# Shaping a nanobody against a KEOPS complex subunit

Our target is a KEOPS complex subunit from the DPANN group.

Target sequence: MTETYTATISVKGDPEKLYECLAPEQVEYDRSSFNIKKIKDGLEFEITSKDATALRATLNAISQSLIIFEKAAKPERKTK

Starting nanobody: EVQLVESGGGLVQPGGSLRLSCAASGFTIRDYTIAWFRQAPGKEREGVSGIAVRFSRPYYADSVKGRFTISSDNAKNTVYLQMNSLRPEDTAVYYCARLERFHFGPLREGDFDYWGKGTLVTVSS

The predicted pose of the binder on its target:
Amino acid sequence: MTETYTATISVKGDPEKLYECLAPEQVEYDRSSFNIKKIKDGLEFEITSKDATALRATLNAISQSLIIFEKAAKPERKTK
Amino acid sequence: EVQLVESGGGLVQPGGSLRLSCAASGFTIRDYTIAWFRQAPGKEREGVSGIAVRFSRPYYADSVKGRFTISSDNAKNTVYLQMNSLRPEDTAVYYCARLERFHFGPLREGDFDYWGKGTLVTVSS
């Protein structure tokens, strides 16, 4: 049985601000691909991978971009 | 109305270069993936190169890596394919296509919704 791994990540937020924080790494995706689609209240990532290792790598890359978005949405404050 | 118009095809000797253009109208390329596919006689159409335009993120099929370069010009709403070191097996009709998603990784013909009419590239002595 041939396995294909899929995942969907939905993110609520201003799509234009999300796009500004996305800096996807250049990766040769012979084992994985993904799409970004604009949805009503944010973005949807659709991932297809041939194996779990490729899926993990793709999810990690997307998650790192989301961490950047989260930091940009919380203005830095100086503490005393 | 959405249109994609390819140009720049022609006859070239092996080792030569051509630059294909895909001029888009009816939409802004920045919000899309634009890709080049090609079809040689008797063969299936295959993905050559694509670009998620907003991110300037290119994809290349293994058969063209290092020889072809995809690029975009948002001001002209146009995507280019610079083809260097051309080989007889690059002979094909080259099509420009659009996908309303930012796509990263191998190209799948069935994902693309609008297609140009194609431009013929012949690589022959």
């Amino acid at each position: 049985m041939t396995e294909t791994y899929t995942a969907t990540i939905s993110v609520k937020g201003d799509p234009e601000k999300l796009y500004e924080c996305l800096a996807p790494e250049q990766v040769e995706y012979d084992r994985s691909s993904f799409n970004i689609k604009k949805i009503k209240d944010g973005l949807e990532f659709e991932i297809t991978s041939k194996d779990a290792t490729a899926l993990r790598a793709t999810l990690n890359a997307i998650s790192q971009s989301l961490i950047i978005f989260e930091k940009a949405a919380k203005p830095e404050r100086k503490t005393k | 109305e959405v249109q994609l118009v390819e140009s720049g095809g022609g006859l070239v000797q092996p080792g030569g270069s051509l630059r294909l253009s895909c001029a888009a109208s009816g939409f802004t390329i920045r919000d899309y993936t634009i890709a080049w596919f090609r079809q040689a006689p008797g063969k299936e159409r295959e993905g050559v190169s694509g670009i998620a335009v907003r991110f300037s993120r290119p994809y290349y099929a293994d058969s063209v890596k290092g020889r072809f370069t995809i690029s975009s010009d948002n001001a002209k709403n146009t995507v280019y394919l610079q083809m260097n070191s051309l080989r007889p097996e690059d002979t094909a009709v080259y099509y420009c296509a659009r996908l309303e998603r930012f796509h990263f990784g191998p190209l799948r013909e069935g994902d693309f919704d609008y297609w140009g009419k194609g431009t013929l590239v012949t690589v022959s002595s």

Every structure and binding effect here is a model's prediction, not an experimental finding.

## The aromatic contacts of CDR3 and CDR2

We begin in the nanobody's CDR3, with methionine in place of Arg101, tyrosine in place of Phe104 and leucine in place of Pro106. Arg101 lies against target Asn35 and Lys37 and forms a salt bridge with Glu46. Phe104 touches target Pro24, Tyr29, Phe34 and Ile36, with a backbone hydrogen bond to Phe34, while Pro106 grazes target Tyr29, Ser32 and Ser33.

The variant ranks worse, so the starting design remains our parent sequence. No reliable binding geometry emerges, and we cannot assign blame.

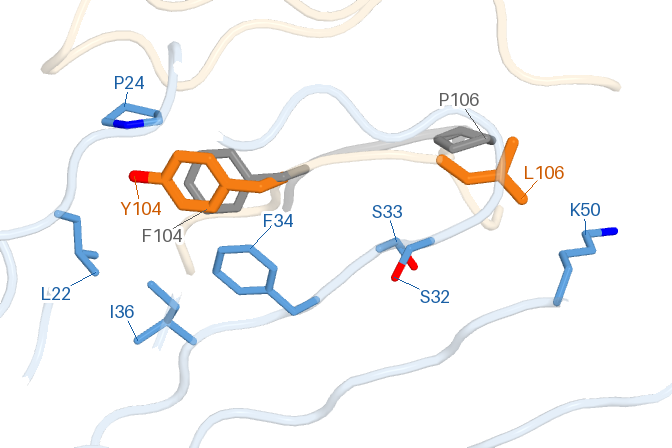
Tyrosine in place of Phe104 and leucine in place of Pro106 near target Pro24, Ser33 and Phe34, with old side chains gray, new ones orange and target residues blue. Each close-up shows one of several predicted models, with close polar atoms joined by dashes; the text follows the consensus of the predictions, so the two can differ.

Next we combine tyrosine in place of Phe104 with valine in place of Pro106 and serine in place of Arg108, which has no lasting target contact. This ranks far worse, with an uncertain pose. Both variants so far add a hydroxyl to a ring in largely nonpolar surroundings, a plausible cost that neither isolates.

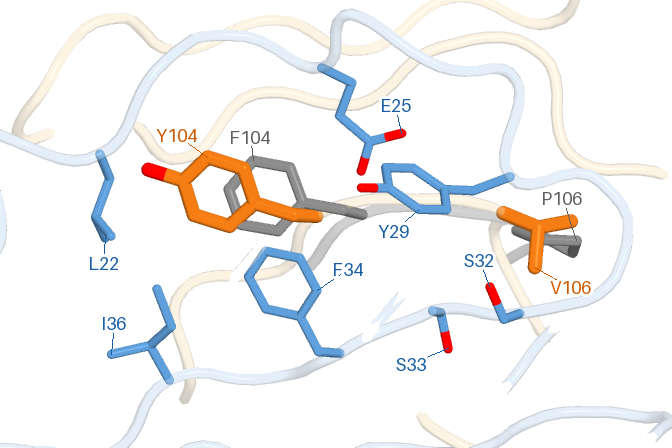
Tyrosine in place of Phe104 and valine in place of Pro106 near target Tyr29, Phe34 and Ile36.

Now take methionine in place of Phe104, histidine in place of Pro106 and, in CDR2, tryptophan in place of Arg54, which touches target Tyr19 and pairs with Glu16. The modelled interface deteriorates sharply, leaving no dependable pose. Losing either the salt bridge or the phenyl ring could contribute.

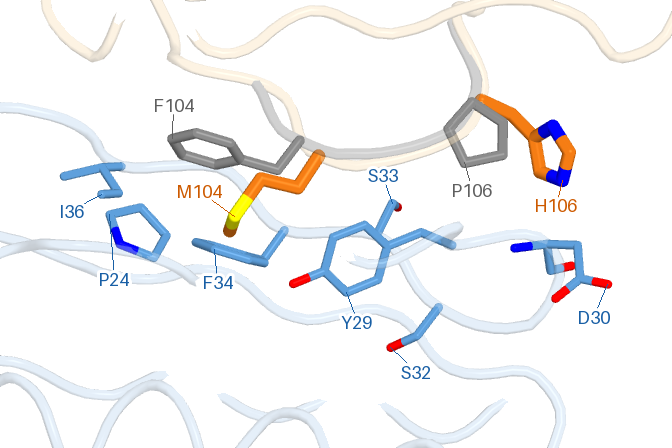
Methionine in place of Phe104 and histidine in place of Pro106, overlaid on the parent's pose near target Tyr29 and Phe34.

What about proline in place of Phe55, whose ring rests on target Tyr19 and Leu22? This substitution is predicted to destabilize the complex greatly, and the nanobody cannot be placed reliably. Proline probably sacrifices hydrophobic packing and may also distort the loop.

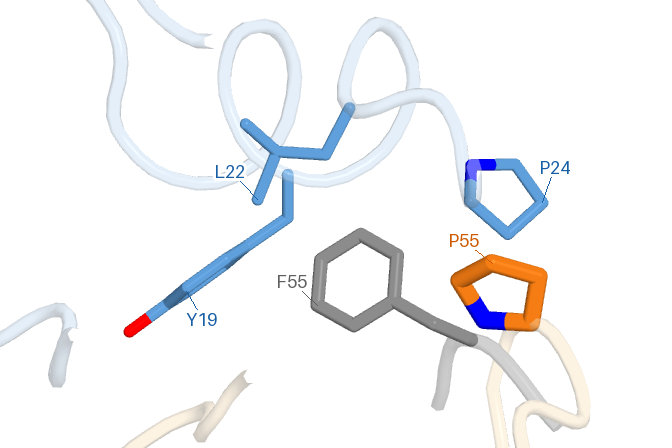
Proline in place of Phe55 near target Tyr19, Leu22 and Pro24.

Consider methionine in place of Arg54, aspartate in place of Arg57 and alanine in place of Phe102. Arg54 pairs with target Glu16, and Arg57 touches target Glu25. Phe102 lies against target Tyr19 and Ile36, bonding backbone to backbone with the latter. The variant ranks worse and has no clear pose. Lost aromatic packing and lost positive charge near glutamates are both possible causes.

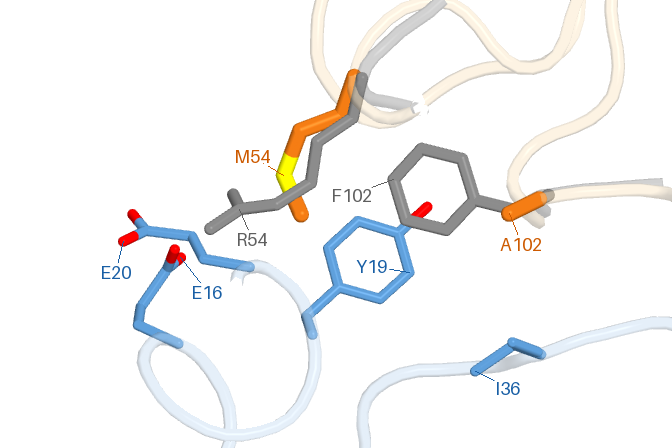
Alanine in place of Phe102 and methionine in place of Arg54 near target Glu16, Tyr19 and Ile36.

## Around the target loop from Pro24 to Tyr29

Here we have leucine in place of Pro58, which makes no persistent contact. The modelled interface deteriorates. Leucine does not engage the target either, but binder Arg57, His103 and Phe104 lose their packing against target Glu25, Asn35 and Pro24 respectively, although Arg101 gains target Ile36. Proline may help indirectly, by holding CDR2 in shape.

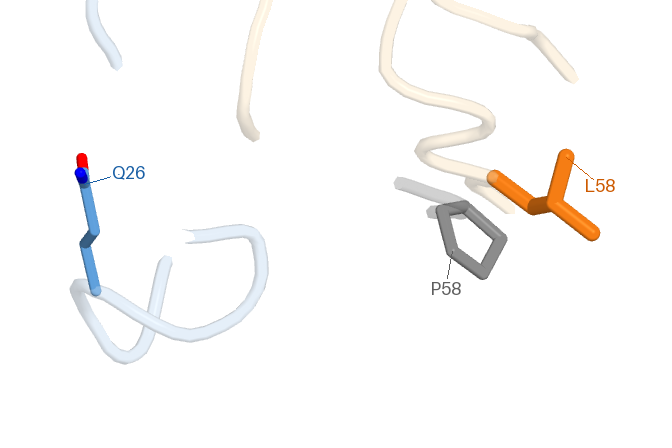
Leucine in place of Pro58 near target Gln26.

In CDR3, we try phenylalanine in place of Gly105, which just brushes target Tyr29, Ser32 and Ser33. It ranks far worse, with no trustworthy pose. Perhaps there is no room for a ring, or the loop needs backbone angles that favor glycine.

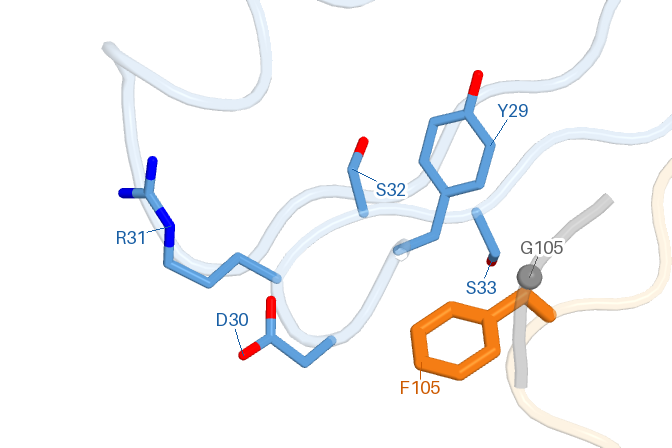
Phenylalanine in place of Gly105, overlaid on the parent's pose near target Tyr29, Ser32 and Ser33.

Another variant has leucine in place of Phe55, tyrosine in place of Gly105 and serine in place of Pro106. The first position meets target Tyr19 and Leu22, and the others skim Tyr29, Ser32 and Ser33. Together they are predicted to destabilize the complex severely, and the geometry is unresolved. Bulk at position 105 could be enough to explain this.

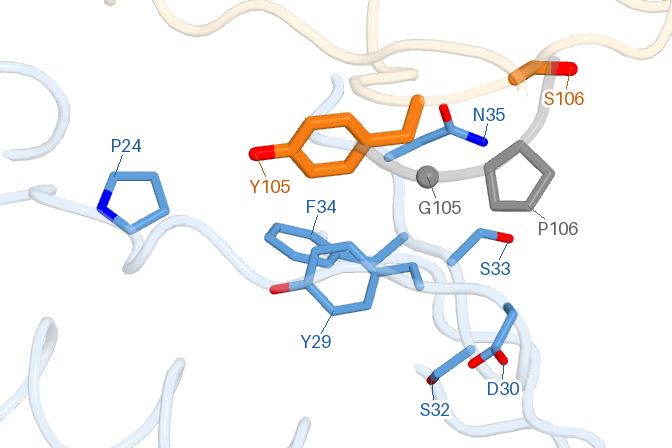
Tyrosine in place of Gly105 and serine in place of Pro106, overlaid on the parent's pose near target Tyr29 and Ser33.

At that same light contact, we put leucine in place of Gly105 alone. The modelled interface deteriorates greatly, again without a settled pose. Since aliphatic and aromatic side chains fare alike, size or backbone freedom is the likely issue.

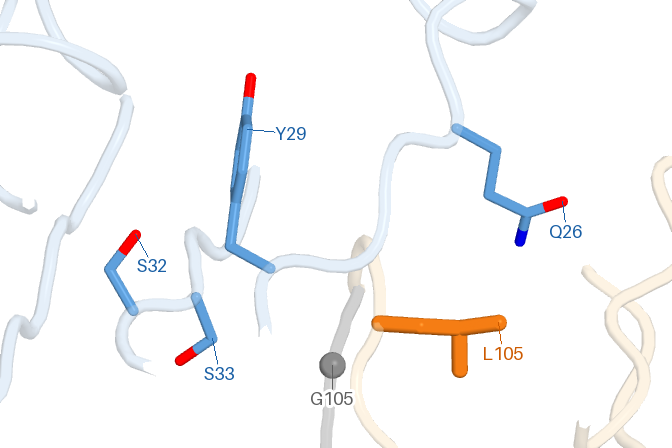
Leucine in place of Gly105 near target Tyr29, Ser32 and Ser33.

In CDR2, we try glycine in place of Ser56, which has no regular target partner, and histidine in place of Arg57, which touches target Glu25. The pair ranks better and becomes the parent sequence. His57 keeps target Glu25 and adds Pro24 and Tyr29, while Gly56 stays out of steady contact. A compact ring may suit those cyclic side chains, though glycine could also help the loop adjust.

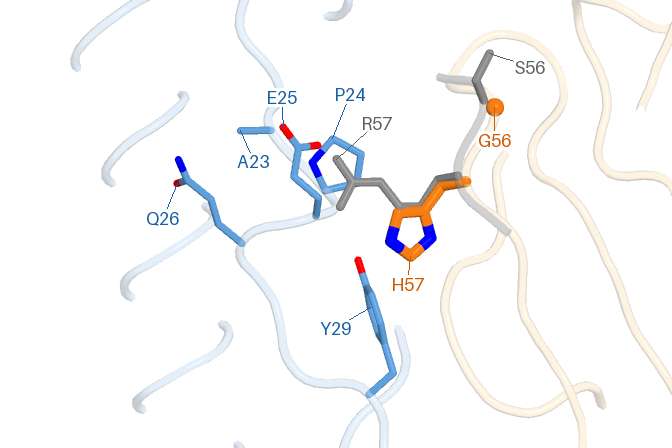
Histidine in place of Arg57 and glycine in place of Ser56 near target Pro24, Glu25 and Tyr29.

Next comes threonine in place of Pro106, which still only grazes target Tyr29, Ser32 and Ser33. This ranks worse, even though Thr106 hydrogen-bonds to the backbone of target Tyr29. The new bonding may not repay the loss of proline's rigidity in this version of the loop.

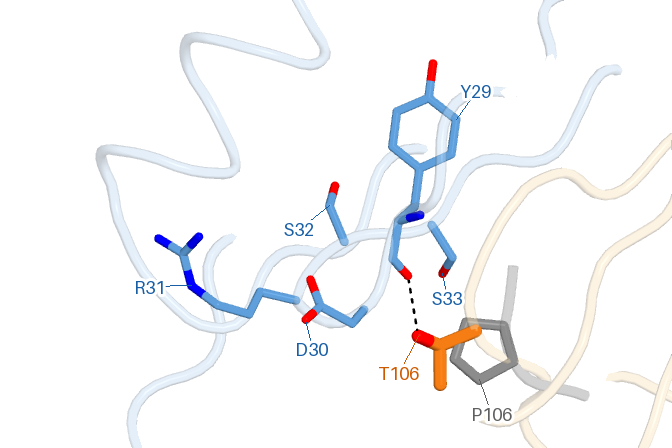
Threonine in place of Pro106 near target Tyr29, Ser32 and Ser33.

## Along the target strand from Ser33 to Lys38

Now consider proline in place of Arg108, which in the current parent sequence hydrogen-bonds to target Ser33. The ranking is essentially unchanged, and we keep the parent. Proline makes no lasting contact, so that bond seems dispensable. Binder Arg101 also loses both its salt bridge to target Glu46 and its closeness to the positive Lys37, effects that may cancel.

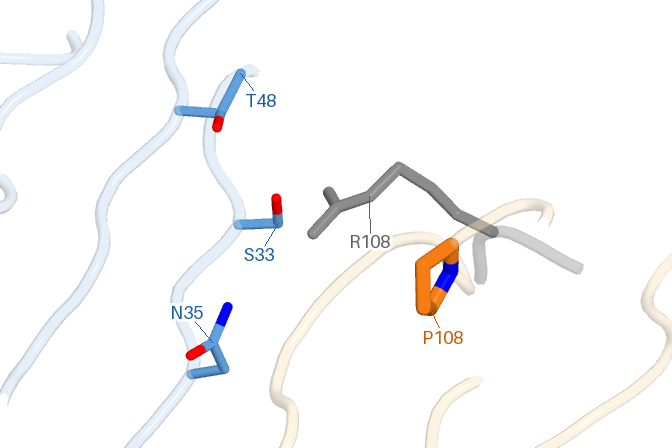
Proline in place of Arg108 near target Ser33, Asn35 and Thr48.

Suppose we combine serine in place of His57, aspartate in place of Arg101 and threonine in place of the lightly touching Pro106. His57 covers target Pro24, Glu25 and Tyr29, and Arg101 meets target Asn35, Lys37 and Glu46. The combination is predicted to destabilize the complex.

Ser57 scarcely reaches target Pro24, Thr106 only skims the surface, and binder His103 comes away from target Asn35. Asp101 touches target Lys37, but the bridge to Glu46 is gone. Any of these losses might matter.

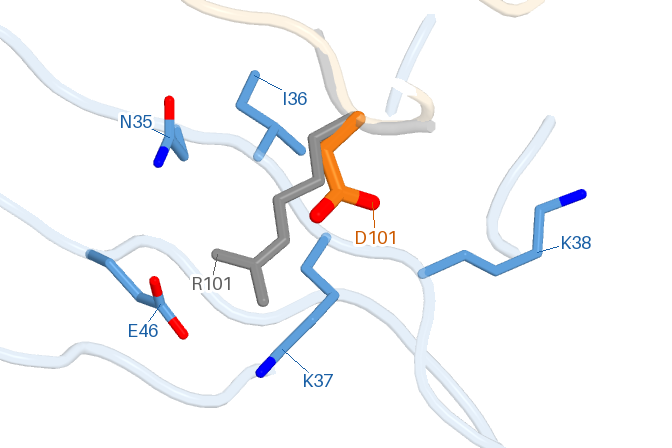
Aspartate in place of Arg101 near target Asn35, Lys37 and Glu46.

Then we have arginine in place of His103, threonine in place of Pro106 and proline in place of Arg108. His103 rests on target Asn35, while Pro106 grazes target Ser33 and Arg108 bonds to it. The modelled interface improves, and all three substitutions enter the parent sequence.

Arg103 hydrogen-bonds to target Ser33 and Asn35, Thr106 bonds to that same serine, and Pro108 has no steady partner. Arginine's long, hydrogen-donating side chain is a tempting explanation, since neither companion helps alone, but the three may depend on each other.

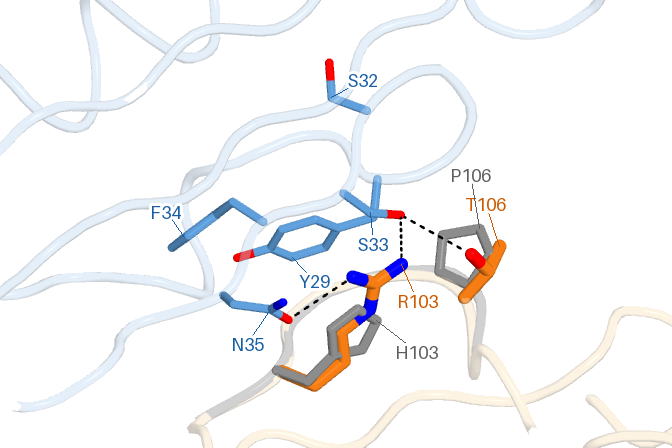
Arginine in place of His103 and threonine in place of Pro106 near target Ser33 and Asn35.

What about tryptophan in place of Phe102, the ring against target Tyr19 and Ile36? It is predicted to stabilize the complex, and we carry it forward. Trp102 keeps that packing and the backbone bond to Ile36, and also reaches target Lys38, probably because the larger ring spans more surface.

Elsewhere, binder Asp31 gains a salt bridge to target Lys38, Phe55 reaches target Ile36, and His57 hydrogen-bonds to target Tyr29 while leaving Pro24. Binder Arg54 loses its bridge to target Glu16.

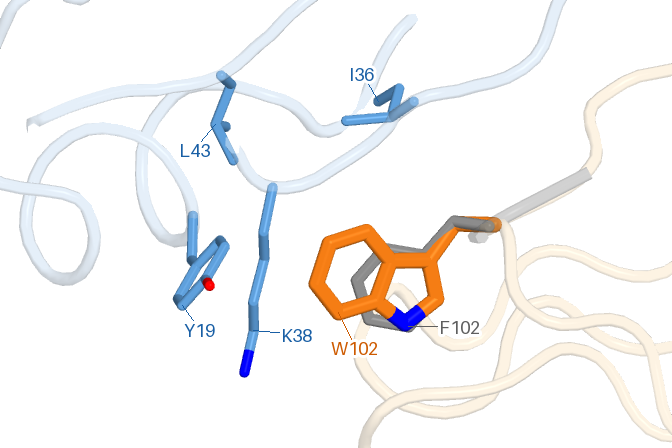
Tryptophan in place of Phe102 near target Tyr19, Ile36 and Lys38.

Now take aspartate in place of Arg101, phenylalanine in place of Trp102 and tyrosine in place of Phe112. Arg101 pairs with target Glu46, Trp102 spans target Tyr19, Ile36 and Lys38, and Phe112 has no stable contact. This variant ranks worse.

Asp101 touches target Lys37 and bonds to Asn35 but loses Glu46. Phe102 keeps target Tyr19 and the backbone bond only, and Tyr112 remains uninvolved. Binder Asp31 loses target Lys38, Phe55 trades target Ile36 for Pro24, and Arg54 and His57 regain target Glu16 and Pro24 respectively. The smaller ring probably explains part of the decline.

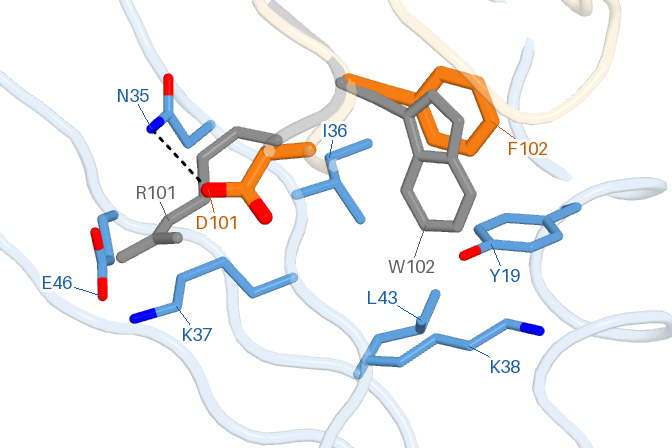
Phenylalanine in place of Trp102 and aspartate in place of Arg101 near target Tyr19, Ile36, Lys38 and Glu46.

## The whole interface

The best design carries Gly56, His57, Trp102, Arg103, Thr106 and Pro108. It ranks far better than the start, though confidence in its predicted interface is only moderate.

Its sequence: EVQLVESGGGLVQPGGSLRLSCAASGFTIRDYTIAWFRQAPGKEREGVSGIAVRFGHPYYADSVKGRFTISSDNAKNTVYLQMNSLRPEDTAVYYCARLERWRFGTLPEGDFDYWGKGTLVTVSS

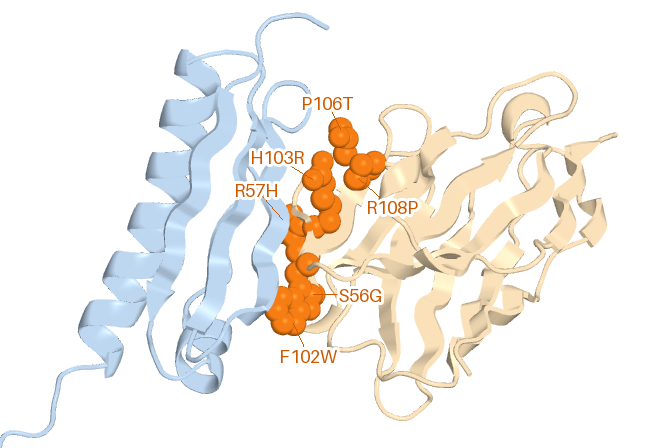
The final complex, with the target pale blue, the nanobody pale orange and side chains that differ from the start as orange spheres.

So what does this target want? The predictions favor a CDR3 that pairs its backbone with target Phe34 and Ile36 and covers that strand with aromatic rings: tryptophan at binder position 102 and phenylalanine at 104. They also favor Arg101 beside target Glu46, and hydrogen-bonding side chains at 103 and 106 facing the target's Ser33 and Asn35 patch, in company with Pro108. In CDR2, they favor Phe55 against target Tyr19 and Leu22, and His57, alongside Gly56, against target Tyr29.

The predictions argue against bulk at binder Gly105, proline at 55, leucine at 58 and threonine at 106 on its own. Replacing Phe104 or putting aspartate at 101 also looks unfavorable, although that evidence comes only from combined substitutions.